# Interface mutations in a minibinder against UPF0102 protein EV192_106425

The target was UPF0102 protein EV192_106425 from Pseudonocardiaceae.

Target sequence: MTTRPANPRHELGKRGEDLAVDYLTRHGLKFLIRNWRCREGEVDILLTDDSARVLVACEVKTRSGGGFGTPAEAVDDEKARRVRLVATHWLAHFKVPWVPIRGDIMSIVWPPNTTPRIRHWKGAF

Starting binder sequence: MIRIAVKNPKLQKILDEFVDKGLAFVYINEDGDEVYEYDPEWIIRKLAAGELDVKDVIELAKELGDEEFLKSIKERNPDNPYVKKYFKLLE

Predicted complex (target, then binder):
């Protein structure tokens, strides 16, 4: 008896976040945590860029087709505000002195059984 | 990291296989072109750890025309029978 696979959209989102962490860390960012949550909301990935002394809050959007979309479509002004609050709470929770927060978007197009394509929007929010 | 724009379909297929293995990335640059990124050092470490087929890595380096990458494969895998055979044939 074969088990049914997990929900395809949920599984695709997890694969996208895994790819994003791999990409960002191989580009010099230091991984801190993913799916950090507080009362104000959640952020997909938190990392540091130690050379620039910033905290990076990266939102990941993974699609099975249809192109990358725009930064505004991925993270509107209200979401951006909440993600920044969530990142600020992370600093407070771990007693990390304040550093500037940079909002990034990782857009991934990953059709079934194909090679994922990436678009990384640095400082998108 | 090495970044290249690839127009050769054979090389693109080889690089796609490495992307699928988590050993490379493909992204869209500002001009709308697909750009492949890979790190020869990381690939060679995975090869030395026995996680990769040496034939695939040599094929990649050969299609890239990357002589430093080929040299690194030889230097880091001197006792691999396929490596010895391949580089002897080039002499």
């Amino acid at each position: 008896m074969t088990t049914r696979p997990a929900n395809p959209r949920h599984e695709l989102g997890k694969r996208g976040e895994d790819l994003a962490v791999d990409y960002l860390t191989r580009h010099g960012l230091k991984f801190l945590i993913r799916n950090w949550r507080c009362r104000e909301g959640e952020v997909d990935i938190l990392l540091t860029d130690d050379s620039a002394r910033v905290l990076v809050a990266c939102e990941v959007k993974t699609r099975s087709g249809g192109g990358f979309g725009t930064p505004a479509e991925a993270v509107d002004d209200e979401k951006a505000r909440r993600v920044r609050l969530v990142a600020t709470h992370w600093l407070a929770h771990f007693k990390v002195p304040w550093v500037p927060i940079r909002g990034d978007i990782m857009s991934i197009v990953w059709p079934p059984n194909t090679t994922p394509r990436i678009r990384h929007w640095k400082g998108a929010f | 990291m090495i970044r290249i724009a690839v127009k050769n379909p054979k090389l693109q297929k080889i690089l796609d296989e490495f992307v699928d293995k988590g050993l490379a990335f493909v992204y869209i640059n500002e001009d709308g072109d697909e750009v492949y990124e890979y790190d020869p050092e990381w690939i060679i470490r995975k090869l030395a750890a026995g996680e990769l087929d040496v034939k695939d890595v040599i094929e990649l380096a050969k299609e890239l025309g990357d002589e430093e990458f080929l040299k690194s494969i030889k230097e880091r895998n001197p006792d691999n029978p396929y490596v010895k055979k391949y580089f002897k044939l080039l002499e």

All structures were generated by modelling, and all effects on binding were predicted from them rather than measured.

## The borders of the interface

By the model's reckoning, the Leu23→Trp variant was a weaker binder than its parent, the starting sequence. Leu23, in a binder loop, had only grazed target Arg26, and with tryptophan the binder could not be placed reliably. So marginal a contact did not explain the loss.

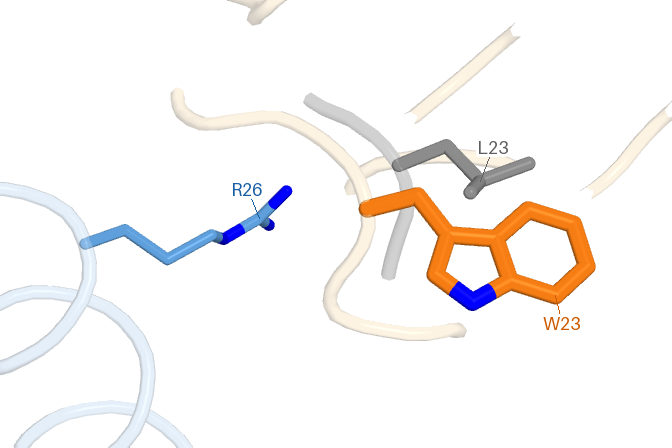
Leu23→Trp is overlaid on the parent pose near target Arg26, with the old side chain gray, the new one orange and the target blue. Throughout, dashed lines are the polar contacts of just the one model drawn; some don't hold up in repeat predictions, and the text doesn't count them.

Engineered into the parent sequence, the Glu34→Asp mutation loosened predicted binding. Glu34, on the binder's third strand, had formed a salt bridge with target Arg117, whereas the variant yielded no dependable complex. Aspartate kept the charge but was one methylene shorter, suggesting that reach mattered.

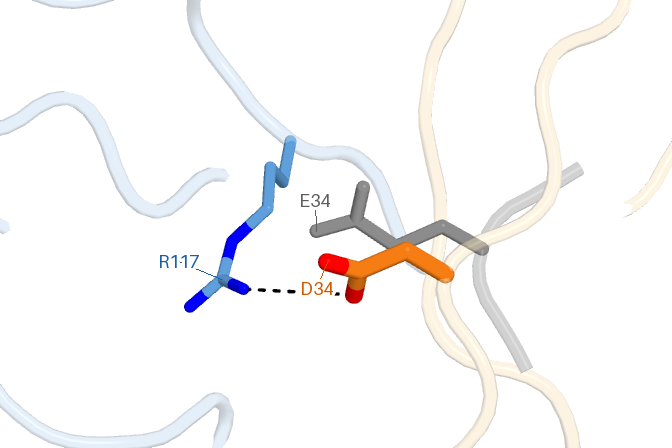
Glu34→Asp is shown with target Arg117.

The Met1→Trp + Asp20→Thr + Val26→Asn + Trp42→Ile variant was expected to bind more weakly than the parent sequence. Binder Met1 and Trp42 had rested against target Arg26, and binder Asp20 had hydrogen-bonded to target Thr115. Binder Val26, on the second strand, had touched target Arg117 and paired its backbone with target Ile118. The variant's placement was uncertain, and no single mutation could be blamed.

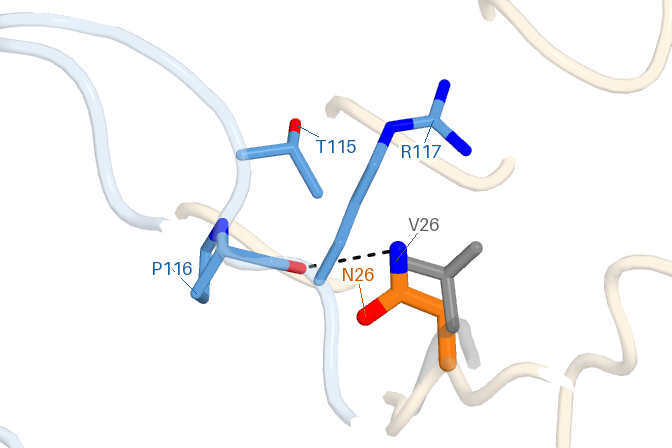
Val26→Asn is shown with target Thr115, Pro116 and Arg117.

## Contacts with the target's helix and loops

The computed verdict on Asp16→Met + Leu23→Phe + Phe25→Val + Ile28→Gln was reduced binding relative to the parent sequence. Phe25, on the binder's second strand, had lain against a target helix at Leu19, Asp22, Tyr23, Arg26 and His27. Binder Asp16 and Ile28 had met target loop residues Thr115 and Phe68, respectively. No convincing complex emerged; lost nonpolar packing was a plausible cause, although the mutations were not separated.

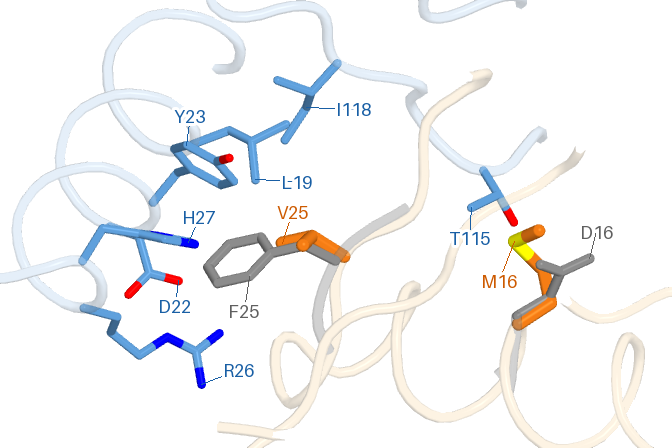
Phe25→Val + Asp16→Met is overlaid on the parent pose with target Leu19, Asp22, Tyr23, Arg26, His27, Thr115 and Ile118.

With Val19→Met in place, the binder was predicted to underperform the parent sequence. Val19, in the binder's first helix, had nestled against target Thr115 and Pro116, but the methionine variant had no well-defined binding mode. A compact, branched side chain may have fitted this loop better than a long, flexible one.

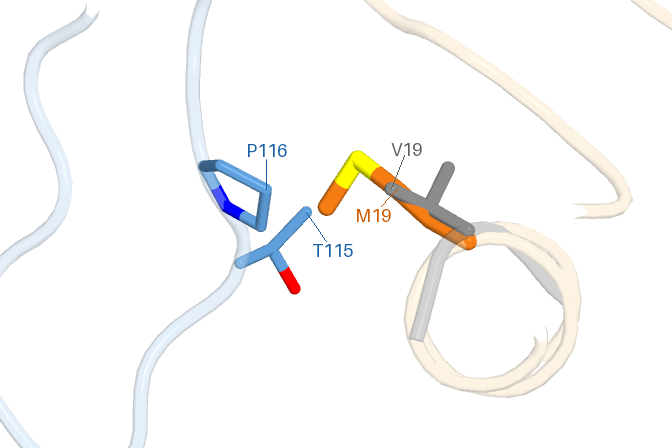
Val19→Met is overlaid on the parent pose with target Thr115 and Pro116.

Against the target, Phe25→Asn made for a worse predicted binder than the parent sequence. The mutation removed the ring that had covered the target helix, and the model no longer positioned the binder with confidence. A small polar amide presumably could not replace that broad hydrophobic surface.

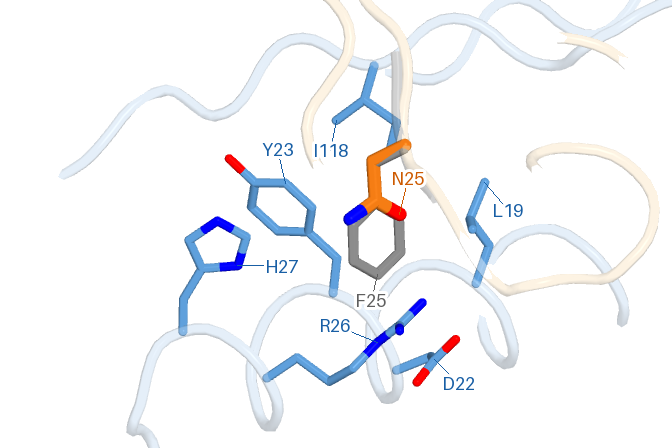
Phe25→Asn is overlaid on the parent pose with target Leu19, Asp22, Tyr23, Arg26, His27 and Ile118.

The model judged the Trp42→Tyr variant a stronger binder than the parent sequence, and the mutation was carried forward. From the binder's second helix, both residues leaned on target Arg26. Aromatic rings pair well with arginine's flat, charged end, and the smaller ring may have fitted more comfortably, but the retained contact did not itself explain the gain.

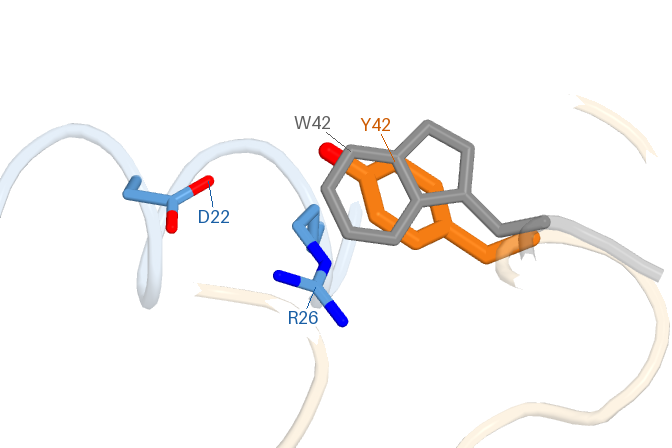
Trp42→Tyr is shown with target Asp22 and Arg26.

## The paired strand and its neighbours

Introduced into the new parent sequence, Ile28→Asp greatly loosened predicted binding. Ile28, on the binder's second strand, had contacted target Phe68 and Arg119 while its backbone hydrogen-bonded to target Ile118. The variant could not be docked reliably, perhaps because a carboxylate was costly to shield from water beside a phenyl ring.

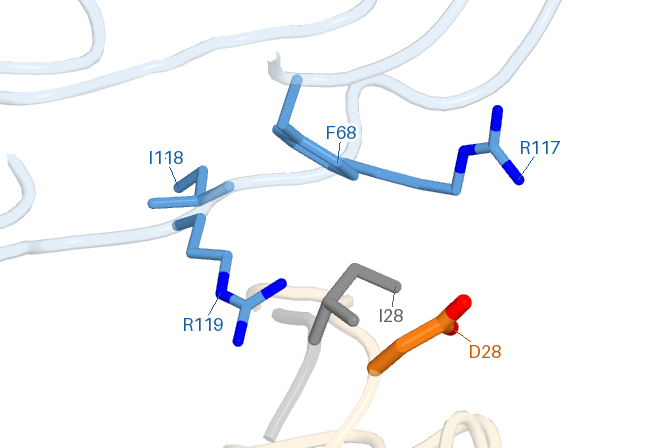
Ile28→Asp is overlaid on the parent pose with target Phe68, Arg117, Ile118 and Arg119.

One would have expected the Leu23→Asn variant to bind more weakly than the parent sequence. Like leucine, asparagine only brushed target Arg26, and binder Asp20 even gained a hydrogen bond to target Thr115 that this parent lacked. The contacts therefore left the decline unexplained; leucine may have helped to support the binder's own loop.

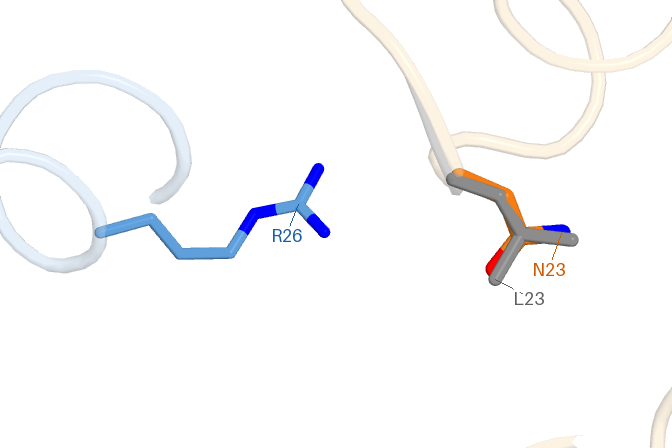
Leu23→Asn is shown with target Arg26.

For Val26→Ala, the modelled verdict was reduced binding compared with the parent sequence. Binder Val26 had lain against target Arg117 and paired with the backbone of target Ile118. The variant adopted a different pose, in which alanine packed against target Arg37 and bonded to its backbone. The larger side chain may have helped to hold the original strand pairing in place.

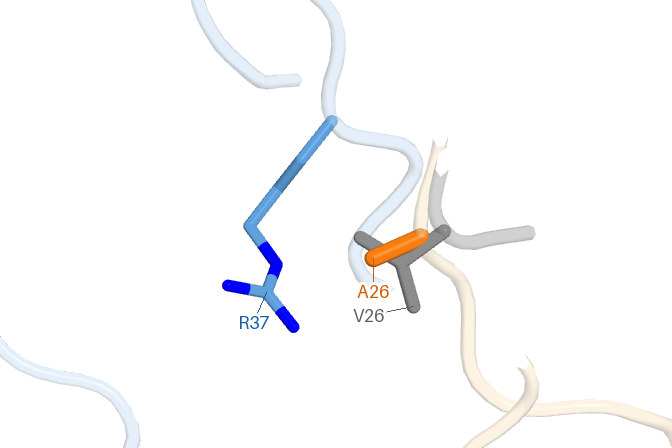
Val26→Ala is shown with target Arg37, with the parent binder overlaid on the variant's pose.

Carrying Ile28→Leu, the binder fell short of the parent sequence in the predictions. Leucine preserved the contact with target Phe68 and the backbone bond to target Ile118 but lost the packing against target Arg119, while binder Asp20 gained its bond to target Thr115. Because the two side chains were isomers, shape appeared to matter as well as hydrophobicity.

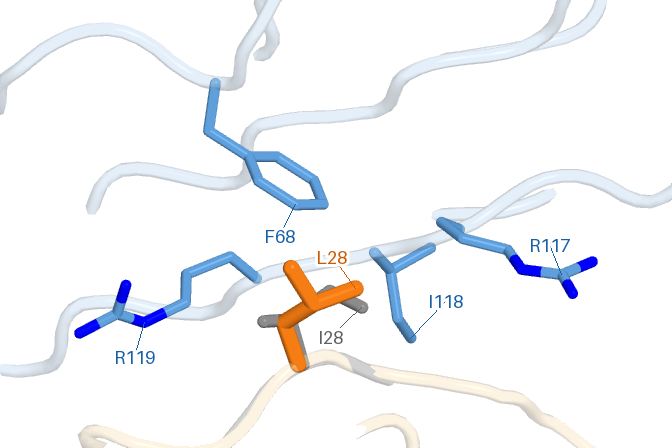
Ile28→Leu is shown with target Phe68, Arg117, Ile118 and Arg119.

Leu23→Glu made for a far worse predicted binder than the parent sequence. Despite its complementary charge, glutamate formed no salt bridge with target Arg26 and, like leucine, scarcely reached it. The contacts did not account for so large a drop, although the results with tryptophan, asparagine and glutamate together suggested that this binder loop preferred a medium-sized aliphatic residue.

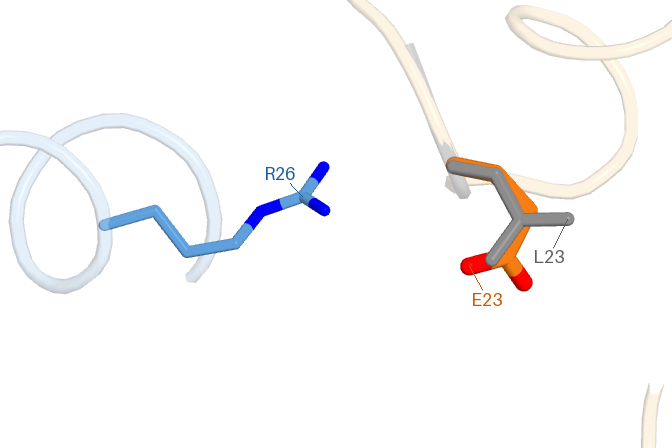
Leu23→Glu is shown with target Arg26.

By the model's estimate, the Glu34→Phe variant was a much weaker binder than the parent sequence. Binder Glu34 had both lain along target Arg117 and formed a salt bridge with it, whereas phenylalanine left the complex poorly defined. Taken with the earlier aspartate design, this implied a need for both negative charge and sufficient length.

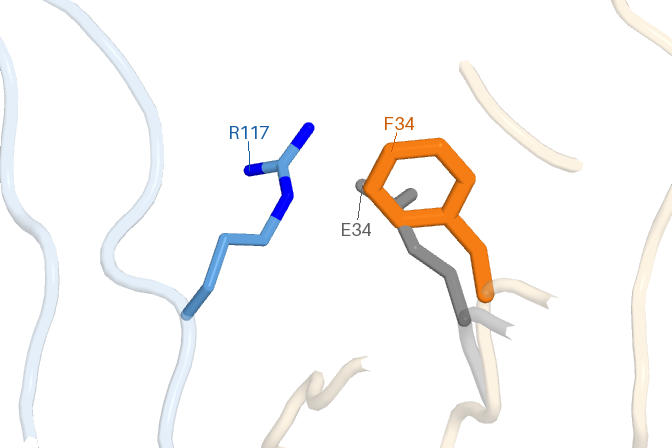
Glu34→Phe is shown with target Arg117.

Built into the parent sequence, the Val26→Leu mutation tightened predicted binding and was retained alongside Tyr42. Leucine kept the packing against target Arg117 and the backbone bond to target Ile118, and also reached target Thr115. That extra packing plausibly explained the gain. Binder Asp20 also bonded to target Thr115, but had done so in weaker designs too.

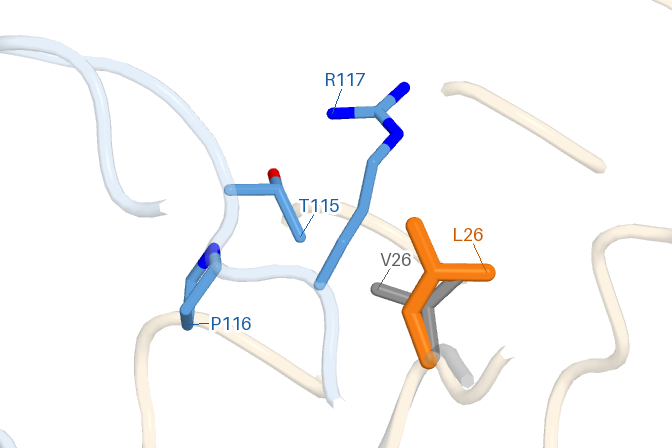
Val26→Leu is shown with target Thr115, Pro116 and Arg117.

On this updated background, the Ile28→Asp variant was expected to bind less tightly than the parent sequence. This time aspartate touched target Phe68, kept the backbone bond to target Ile118 and formed a salt bridge with target Arg117, but the contact with target Arg119 disappeared. The new ion pair apparently did not repay the loss of isoleucine's nonpolar bulk.

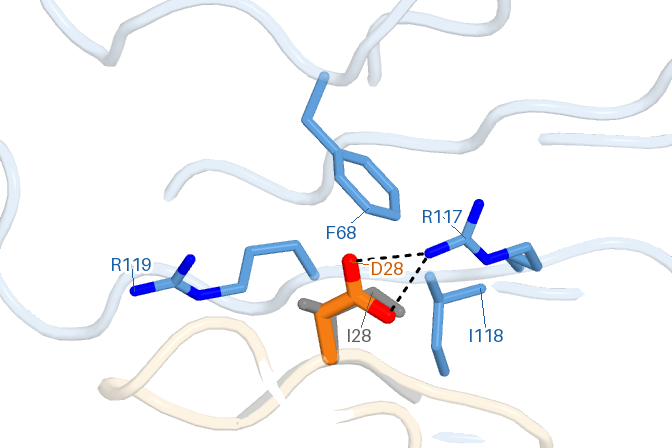
Ile28→Asp is shown with target Phe68, Arg117, Ile118 and Arg119.

## The central patch and its periphery

The computed verdict on Phe25→Asn + Leu26→Val + Tyr42→Trp + Glu59→Lys was sharply reduced binding relative to the parent sequence. This design, which gave no trustworthy complex, removed the ring facing the target helix and reversed both retained mutations, each an unfavorable change in earlier single comparisons. Glu59, in the binder's third helix, had made no consistent target contact, and its role remained unknown.

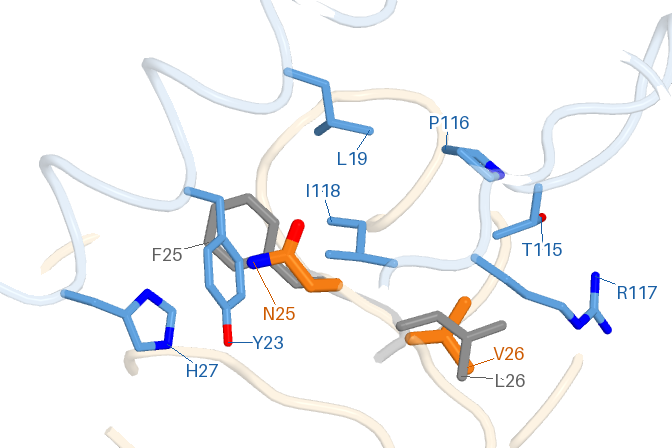
Phe25→Asn + Leu26→Val is overlaid on the parent pose with target Leu19, Tyr23, His27, Thr115, Pro116, Arg117 and Ile118.

With Ala5→Lys + Asp20→Gln + Ile44→Leu + Leu64→Val in place, the binder was predicted to outperform the parent sequence, and all four mutations were carried forward. Binder positions 5, 44 and 64, in the first strand and the second and third helices, had no persistent target contact before or after. In the binder's first helix, Gln20 gave up the hydrogen bond to target Thr115 and Asp16 acquired one, while binder Met1 lost contact with target Arg26 and His27. These shifts did not clearly explain the gain, which could not be credited to any one mutation.

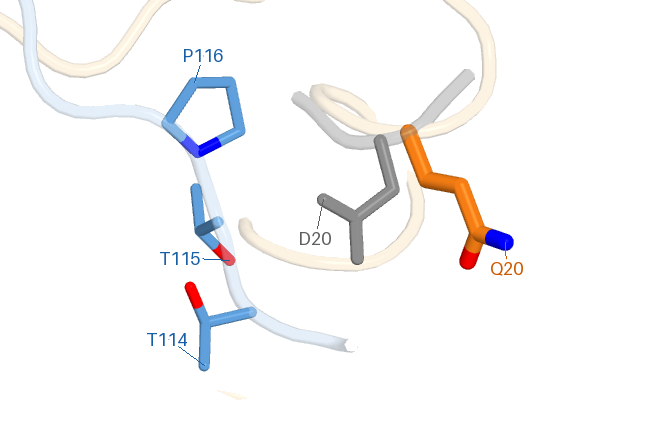
Asp20→Gln is shown with target Thr114, Thr115 and Pro116.

Asn29→Gln made for an essentially unchanged binder in the model, and the parent sequence was kept. Both amides, on the binder's second strand, only skimmed target Arg119. Binder Met1 gained packing against target Arg26, as did binder Tyr27 against target Tyr23 and Arg119. Meanwhile, binder Glu34 and Glu37 lost packing against target Arg117 and His27, respectively, possibly offsetting those gains.

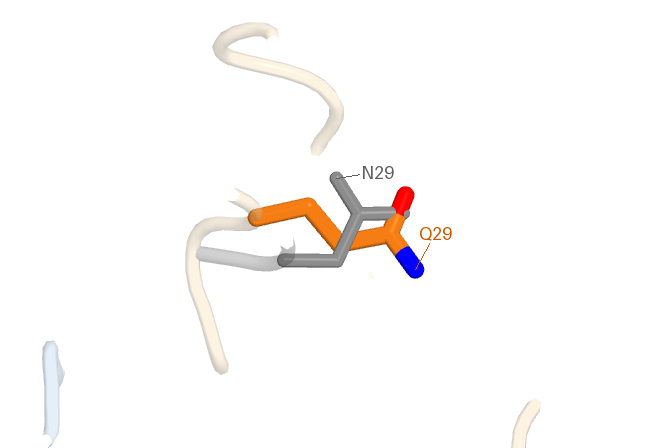
Asn29→Gln is shown with no target residue near enough to be drawn.

By the model's reckoning, the Asp16→Pro + Leu23→Ile + Ala24→Arg + Phe25→Ile variant was a far weaker binder than the parent sequence. Binder Asp16 had bonded to target Thr115 and binder Phe25 had spanned the target helix and Ile118, whereas binder Leu23 and Ala24 had hardly met target Arg26. The variant's binding mode was unresolved. Proline may have strained the binder's first helix, and isoleucine lacked a flat aromatic face, but neither effect was isolated.

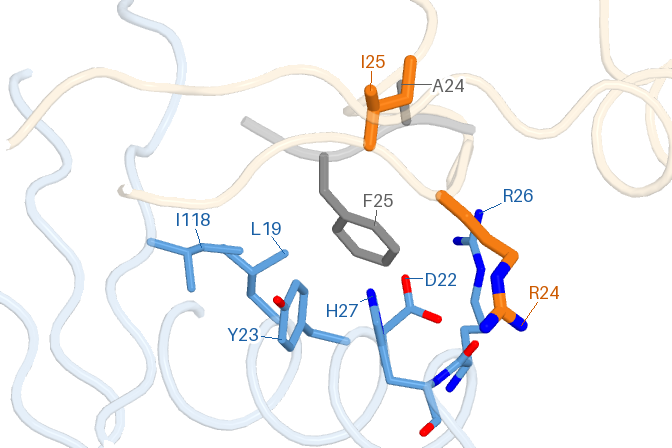
Phe25→Ile + Ala24→Arg is overlaid on the parent pose with target Leu19, Asp22, Tyr23, Arg26, His27 and Ile118.

## The interface as a whole

The best design carried Ala5→Lys + Asp20→Gln + Val26→Leu + Trp42→Tyr + Ile44→Leu + Leu64→Val. It was predicted to bind far better than the starting sequence, through a confidently modelled interface.

Final binder sequence: MIRIKVKNPKLQKILDEFVQKGLAFLYINEDGDEVYEYDPEYILRKLAAGELDVKDVIELAKEVGDEEFLKSIKERNPDNPYVKKYFKLLE

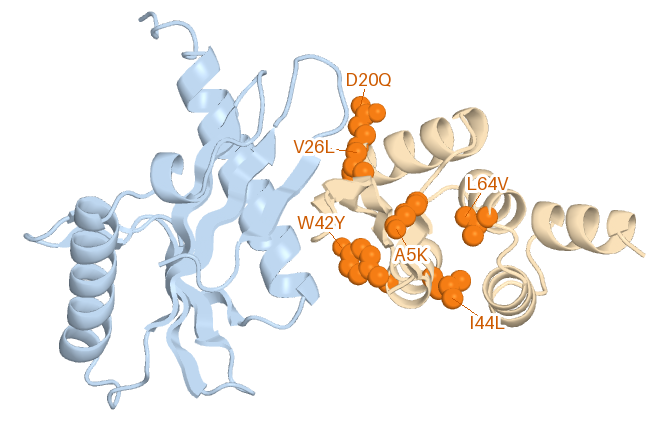
The final complex is shown with the target pale blue, the binder pale orange and the side chains that differ from the start as orange spheres.

The predictions favored a binder strand paired with the backbone of target Ile118 and lined with well-fitted hydrophobic side chains. These were aromatic Phe25 against the target helix, Leu26 long enough to span target Thr115 and Arg117, and β-branched Ile28 against target Phe68 and Arg119. Around this strand, they favored a full-length acidic Glu34 opposite target Arg117, tyrosine over tryptophan at binder position 42 against target Arg26, and compact Val19 against target Thr115 and Pro116. Hydrogen bonds from binder Asp16, Gly22 and Glu37 to target Thr115, Arg26 and His27, respectively, bordered the site, although none was tested alone.

The predictions argued against shrinking binder residues 25, 26 or 34, removing the charge at 34, lengthening 19, or placing aspartate or even leucine at 28. They also favored leaving binder Leu23 intact, despite its slight contact with the target.